Antibody Fv variants against a Deinococcus cupin type-1 domain-containing protein

The target was a cupin type-1 domain-containing protein from Deinococcus, possibly a single domain of it: MTLLPQTPRQTTETPNGNSVTALATPSLGATDISVIRQRQRPGGFNPPHFHDREELTVLLEGRVNVSVNGEQTTLEAGDTLLIPASVLHSIENTGDTDAQWLIVSAAGIRFFSEAGDEMHPGWAK

The starting Fv, with heavy (HC) and light (LC) chains each numbered sequentially: VH: QVQLVQSGAEVKKPGASVKVSCKASGYTFTYAQKHWVRQAPGQGLEWMGYIVPRNGYTKYNEKFKGKATMTSDTSASTAYMELSSLRSDDTAVYYCARTPDSVGSLDYWGQGTTVTVSS VL: DIVMTQSPSTLSASVGDRVTITCKASQSIQKNLAWYQQKPGKAPKLLISDADYLRSGVPSRFSGSGSGTEFTLTISSLQPDDFATYFCQQSQGDLFTFGQGTKLEIK

Predicted structure:
Amino acid sequence: MTLLPQTPRQTTETPNGNSVTALATPSLGATDISVIRQRQRPGGFNPPHFHDREELTVLLEGRVNVSVNGEQTTLEAGDTLLIPASVLHSIENTGDTDAQWLIVSAAGIRFFSEAGDEMHPGWAK
Amino acid sequence: QVQLVQSGAEVKKPGASVKVSCKASGYTFTYAQKHWVRQAPGQGLEWMGYIVPRNGYTKYNEKFKGKATMTSDTSASTAYMELSSLRSDDTAVYYCARTPDSVGSLDYWGQGTTVTVSS
Amino acid sequence: DIVMTQSPSTLSASVGDRVTITCKASQSIQKNLAWYQQKPGKAPKLLISDADYLRSGVPSRFSGSGSGTEFTLTISSLQPDDFATYFCQQSQGDLFTFGQGTKLEIK
């Protein structure tokens, strides 16, 4: 049994208006499942990207617009979105309050930019 | 191909202003942050700040608050940095560079703009 | 502010040498570190992102390592084209800082 306490946790602030906190990742001892918490300010966004495996977005607070393979949808607090492997997606907070969600995925999931370049965000390791 | 093309060299007197441009091509302009980096003669690199073109958000290194003003024009795919109240120690090469997506590295750089401030 | 300290400030080496440049952060930056090469009169060129990810088009003799507060850039067999100034840069949070630079000179 390993408790992963909320403090002290490192949060990464991004220029796109996101605060990203690793809750459970390989570097924290997870072997199969990763959980990352992301908070997004009004006007914040995640540019189009995709992964080698599926991921879940579990919206806890606020409202966000999501594009998945070019199709738009709105998530409300309490919604869960399943994003398949290799599907281009983006998220934007067009509202006036913060949005917060959990990203649940396989441990070691890979990140790719819209152009197909692999990214290696430190907070997901 | 991603390209960042900066405006030409400027020679200015103390107290003047200068506005440097950085025209982008080869990618979706609004998704990548535009950063400005200065390099004084014979010195290292100094991060000045960034603008997020999609929403106009700016963040400045405190050293340059009040000195630099960063703006963008999405229709022209161009970022701007204006330096005010120029002094001789503002003499430097000024680079624009972009950050891809959510990665914090500067993957493409402009050629640099030399600003010389002399009496 | 997170201070990035590079060592050495100047490094003299010969073609074929293995060289290592270090960068120390004043607090943990996880793996949010990039390495740049700059030649005189030119813009910096990104070599390595995320501490250890070699960028496309960069020769495989370059490698990066480290996490937390200590990071290294290694050139396994120095070539004439590698004589330049090298900078590290942290991106923990939305305020970036560069190391002071390491000038790599021919011996």

All structures and binding outcomes here were computed, and none was checked by experiment.

In the first round, HC Arg54→Val ranked lower than the starting sequence. In CDR-H2, the arginine had rested against target Phe45 and formed a salt bridge with target Glu92. With valine, the complex could not be modelled reliably. A short, neutral side chain offers neither the reach nor the charge of arginine, which probably accounted for the loss.

HC Arg54→Phe, also made on the starting sequence, was predicted to bind more weakly. Again no dependable binding mode emerged. A phenyl ring could in principle lie against target Phe45, but it cannot form a salt bridge with target Glu92. Together, the two variants suggested that hydrophobic bulk was no replacement for the long, positively charged arginine.

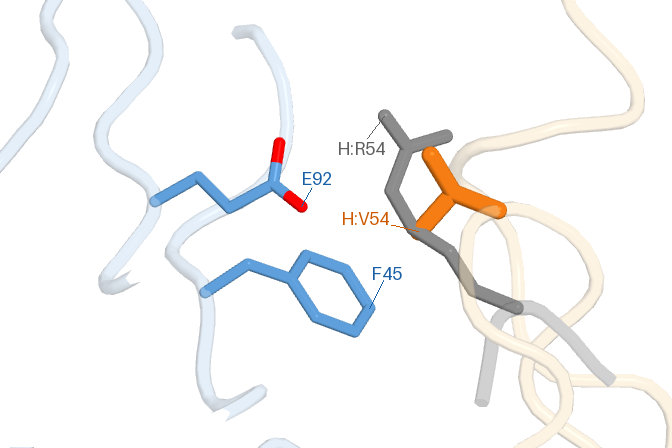
HC Arg54→Val near target Phe45 and Glu92, with the old side chain in gray, the new one in orange and target residues in blue. Here and below, any dashes link polar atoms that lie close in one sampled model; the text counts only contacts that most of the models share.



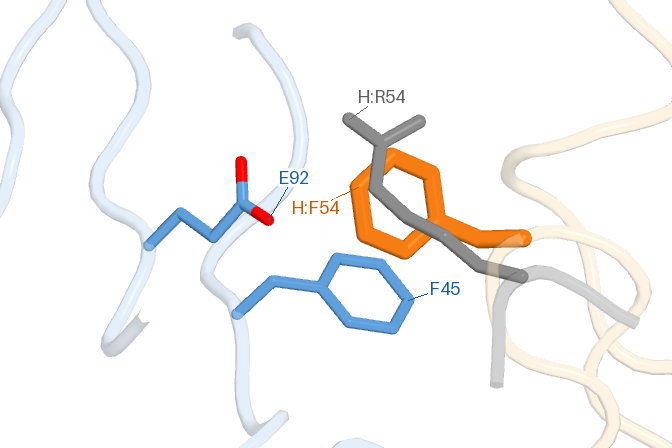
HC Arg54→Phe near target Phe45 and Glu92.

Round three, HC Tyr31→Val/Asp101→Met, was expected to reduce affinity. HC Tyr31 in CDR-H1 had covered target Phe45, Pro47 and Pro48, while HC Asp101 in CDR-H3 had leaned on target Pro47. The variant's placement was too uncertain to assign new contacts. Aromatic rings fit well against prolines, so losing the tyrosine was a plausible cause, but the two substitutions were not separated.

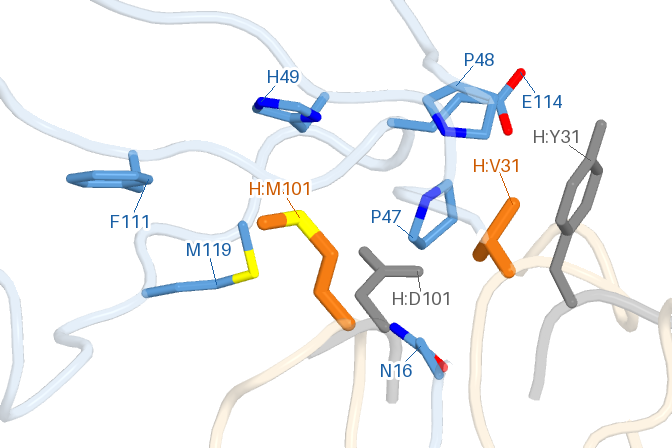
HC Tyr31→Val/Asp101→Met, with target residues including Asn16, Pro47, Pro48 and Met119.

HC Thr99→Leu, in round four, was predicted to be helpful and became the parent sequence, the basis for further substitutions. Neither residue at this CDR-H3 position touched the target consistently, but nearby HC Asp101 gained contact with target Met119. The larger, more hydrophobic leucine may have acted indirectly, by altering how the loop sat.

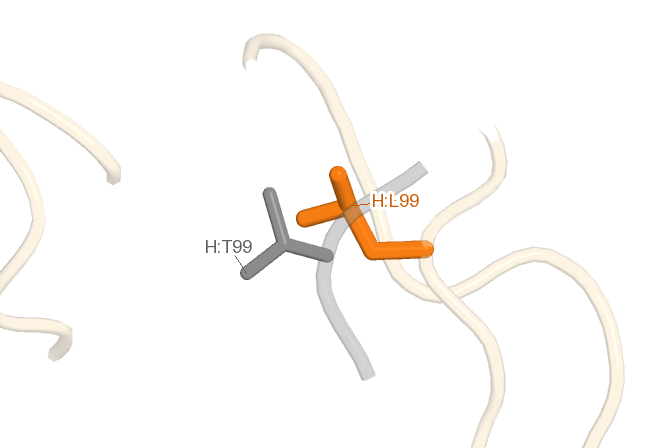
HC Thr99→Leu, with no target residue near enough to be drawn.

Round five combined HC Thr30→Ser/Asn55→Gln and ranked far lower than the parent sequence. HC Thr30 had made no lasting contact, whereas HC Asn55 in CDR-H2 had hydrogen-bonded to the backbone of target Pro15. The variant gave no trustworthy model of the complex. The extra methylene of glutamine may have pushed the amide out of bonding position, although a contribution from the serine could not be excluded.

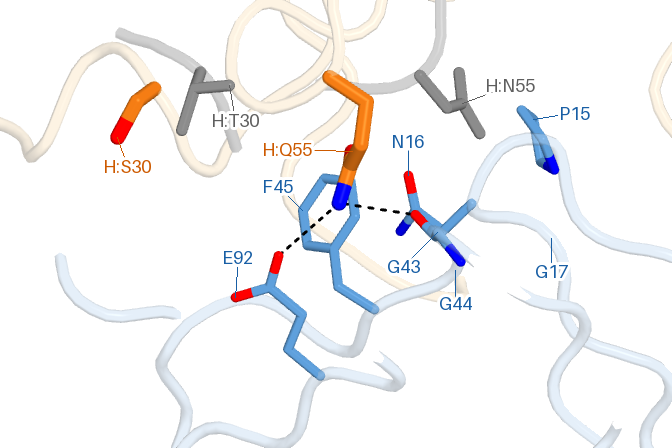
HC Thr30→Ser/Asn55→Gln, with target residues including Pro15, Asn16, Gly43 and Phe45.

With HC Tyr31→Ala in round six, the Fv was predicted to bind much more weakly. In the parent sequence, the tyrosine had lain against target Phe45 and Pro48 and hydrogen-bonded to target Glu92. Alanine lacks both the ring and the hydroxyl, and the Fv could no longer be placed with confidence. This single substitution showed that the tyrosine mattered in its own right, consistent with round three.

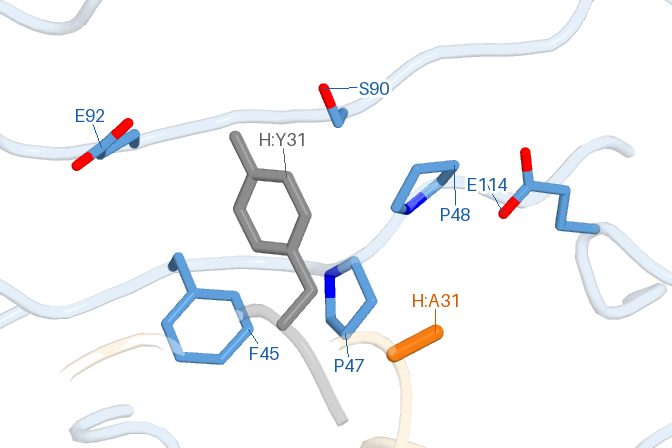
HC Tyr31→Ala, with target residues including Phe45, Pro47, Pro48 and Glu92.

In round seven, HC Ser102→Asn/LC Asp50→His was predicted to be harmless but brought no gain, and it was not kept. HC Asn102 contacted target Thr14 as the serine had. In CDR-L2, LC His50 stayed against target His120 but hydrogen-bonded to target Lys125, whereas the aspartate had bonded to target His120 itself. One set of polar contacts apparently served about as well as the other.

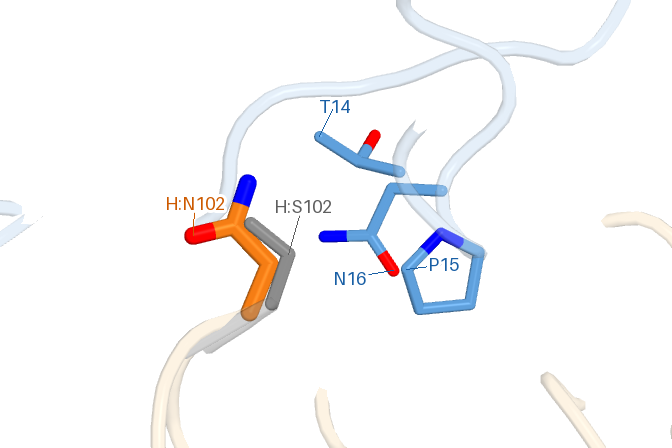
HC Ser102→Asn beside target Thr14, Pro15 and Asn16.

HC Gln33→Ser, in round eight, was expected to enhance affinity greatly and entered the parent sequence. The CDR-H1 glutamine had only grazed target Pro15 and Asn16, and the serine grazed just the proline, but the Fv shifted on the target. HC Asp101 gained a hydrogen bond to target Asn16, HC Ser102 met target Met119, and the backbone of LC Ser28 bonded to target Gln10. In exchange, HC Tyr31 left target Phe45 and HC Asp101 left target Met119. The smaller side chain probably made room for a better overall fit.

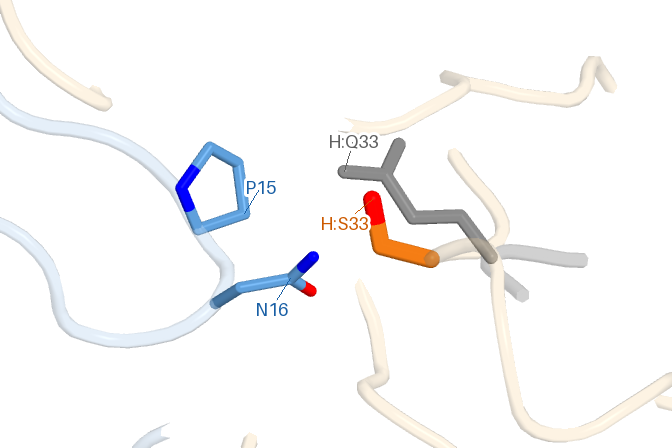
HC Gln33→Ser beside target Pro15 and Asn16.

Round nine, HC Val103→Glu, ranked level with the parent sequence and was set aside. The CDR-H3 valine had skimmed target Met119, His120 and Pro121. The longer glutamate settled against that methionine and hydrogen-bonded to the histidine's backbone. Meanwhile LC Asp50 gained contact with target Gly122 but lost a backbone hydrogen bond to target Lys125. That loss, or the cost of drawing a carboxylate out of water, may have offset the gains.

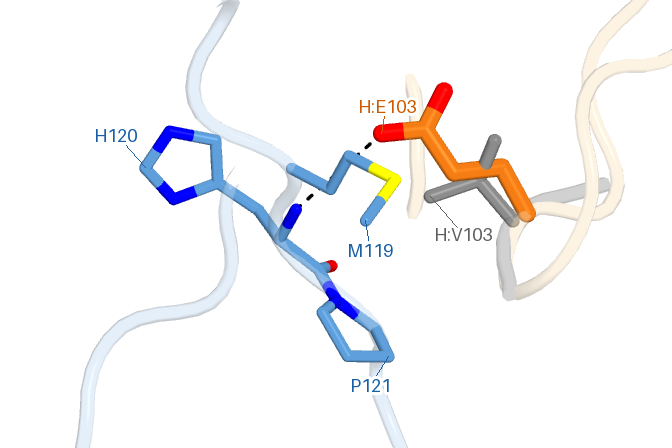
HC Val103→Glu beside target Met119, His120 and Pro121.

Predicted affinity was about unchanged by HC Tyr50→His in round ten, so the tyrosine stayed. Both rings sat against target Pro15, suggesting that either flat side chain suited this CDR-H2 position. HC Val52, Asn55 and Tyr57 picked up contacts with target Pro15, Gly43 and the Pro42 backbone, respectively. Against this, HC Asp101 lost its hydrogen bond to target Asn16, and LC Asp94 came away from target Pro15.

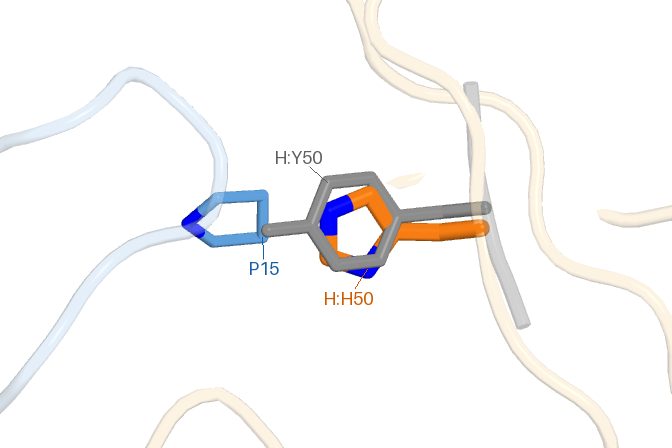
HC Tyr50→His beside target Pro15.

HC Thr28→Arg, in round eleven, was neither superior nor inferior by the score and was not carried forward. The CDR-H1 threonine had hardly reached target Glu114, while the arginine formed a salt bridge with it. HC Tyr31 regained target Phe45, but the hydrogen bond from HC Asp101 to target Asn16 disappeared. Salt bridges open to water often add little, which may have been the case here.

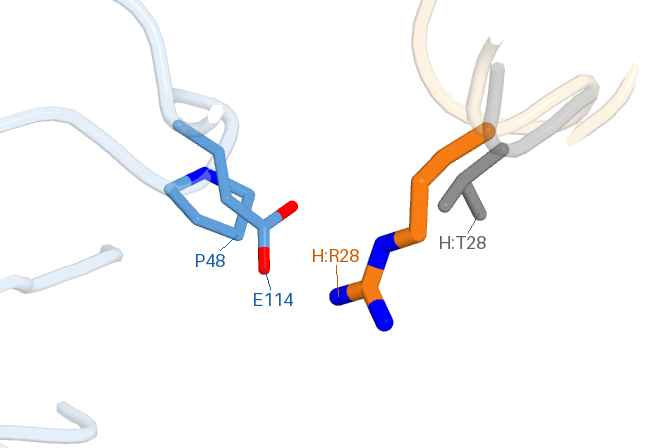
HC Thr28→Arg near target Pro48 and Glu114.

Round twelve, LC Gln30→Asn/Gln92→Asn, was predicted to bind about as tightly as the parent sequence, which was retained. LC Gln30 had contacted target Gln10 and hydrogen-bonded to target Thr12, and LC Gln92 had bonded to the backbone of target Thr11 and Glu13. The shorter asparagines only brushed this stretch. LC Ser28 also lost its backbone bond to target Gln10, and HC Asp101 lost its bond to target Asn16 and its contact with target Pro47. Compensation may have come from HC Ser33 and Val52 closing on target Pro15, and from a new backbone hydrogen bond of HC Tyr31 to target Asn16.

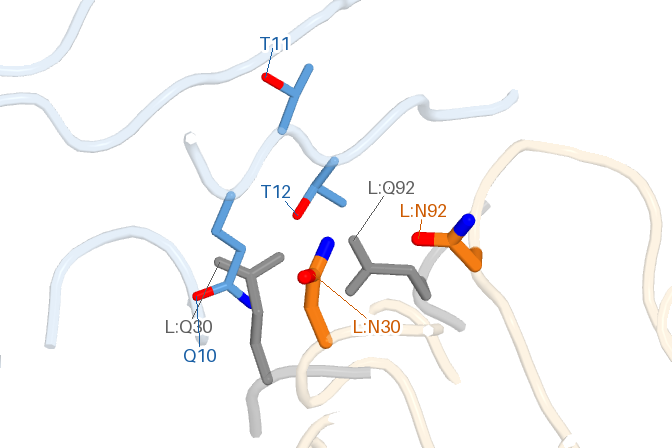
LC Gln30→Asn/Gln92→Asn beside target Gln10, Thr11 and Thr12.

In round thirteen, LC Lys31→Thr/Gly93→Thr ranked higher, and both substitutions joined the parent sequence. Before and after, LC position 31 made only glancing contact with target Gly122 and Lys125, as did LC position 93 with target Glu13. The gains lay among their neighbours: LC Asp50 formed a salt bridge with target Lys125, LC Asp94 paired backbone to backbone with target Glu13, and LC Phe96 met target Pro15. Removing a positive charge near the target lysine may have helped, as may stiffening CDR-L3 by replacing a glycine, but neither was tested alone.

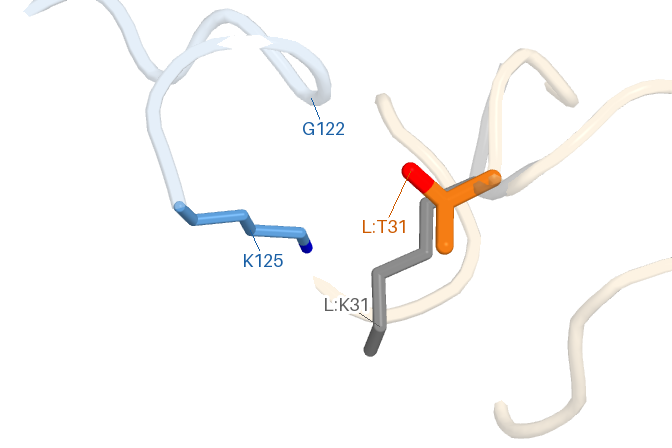
LC Lys31→Thr near target Gly122 and Lys125.

HC Thr30→Leu/His35→Leu, in round fourteen, was predicted to be harmful and was dropped. HC position 30 remained at the fringe of target Phe45, while HC Leu35 lost the histidine's light touch on target Pro15. LC Asp94 gave up both its backbone bond with target Glu13 and its contact with target Pro15. New contacts of HC Tyr31 with target Glu114 and of LC Asp50 with target Lys125 apparently did not compensate. A disturbed fit around the proline was a possible cause, though neither substitution could be singled out.

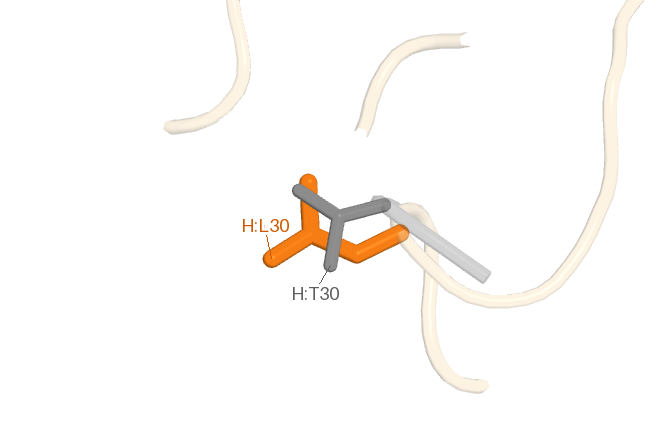
HC Thr30→Leu, with no target residue close enough to be drawn.

Round fifteen, HC Leu99→Phe/Gly104→Leu, was predicted to bind more tightly and was adopted. HC Leu99 had by then come to rest on target Pro15, and phenylalanine kept that contact. HC Gly104 had made no regular contact, whereas leucine reached target Pro121 and Trp123. HC Tyr31 gained hydrogen bonds to target Glu114 and, through its backbone, to target Asn16. LC Asp50 lost a bond to the backbone of target Gly122, and LC Asp52 lost its salt bridge with target Lys125. Added hydrophobic burial probably outweighed these losses, although each substitution's share was unknown.

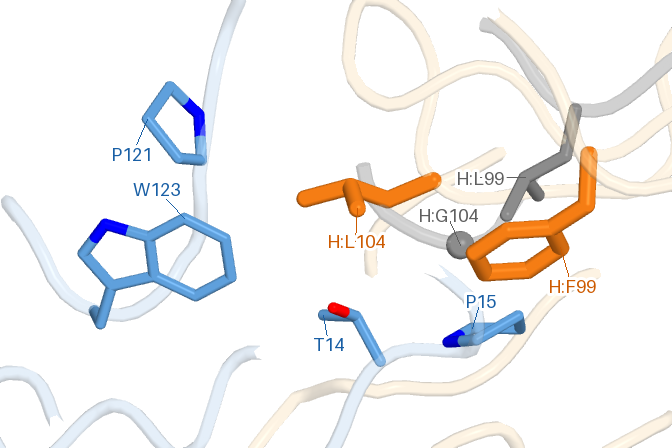
HC Leu99→Phe/Gly104→Leu beside target Thr14, Pro15, Pro121 and Trp123.

The best design overall carried HC Gln33→Ser/Thr99→Phe/Gly104→Leu and LC Lys31→Thr/Gly93→Thr. It ranked far higher than the start, and its interface was modelled with confidence. Its sequence was: VH: QVQLVQSGAEVKKPGASVKVSCKASGYTFTYASKHWVRQAPGQGLEWMGYIVPRNGYTKYNEKFKGKATMTSDTSASTAYMELSSLRSDDTAVYYCARFPDSVLSLDYWGQGTTVTVSS VL: DIVMTQSPSTLSASVGDRVTITCKASQSIQTNLAWYQQKPGKAPKLLISDADYLRSGVPSRFSGSGSGTEFTLTISSLQPDDFATYFCQQSQTDLFTFGQGTKLEIK

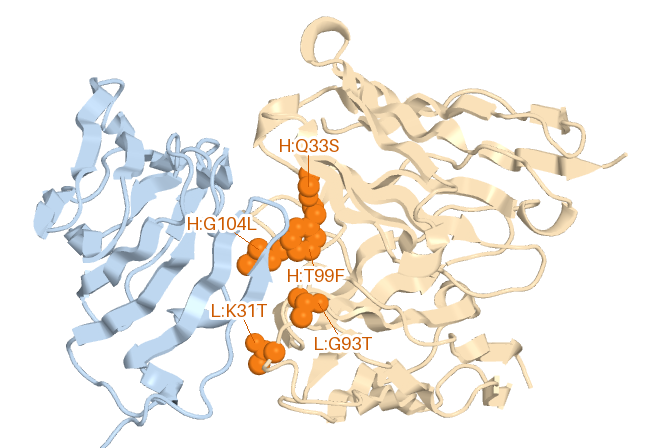
The whole final complex, with the target in pale blue, the Fv in pale orange and side chains that differ from the start as orange spheres.

Overall, the predictions favored a binder that surrounded target Pro15 with rings, here HC His35, Tyr50 and Phe99 and LC Phe96, with histidine also tolerated at HC position 50. They favored tyrosine at HC position 31 against target Pro47 and Pro48, and arginine at HC position 54 to span target Phe45 and Glu92. A small serine at HC position 33 gave the largest predicted gain. The best design also placed a hydrophobic HC Leu104 on target Pro121 and Trp123 and had threonines at LC positions 31 and 93, all supported only by paired substitutions. Polar residues completed the interface, with HC Asp101 at target Asn16, LC Asp50 at target Lys125, and CDR-L1 and CDR-L3 hydrogen-bonding along target Gln10 to Glu13.

The predictions disfavored small side chains at HC position 31 and hydrophobic replacements for HC Arg54, as well as the paired substitutions that removed HC Thr30 with either Asn55 or His35. Adding charged side chains at HC positions 28 and 103 produced new contacts but no expected gain in affinity.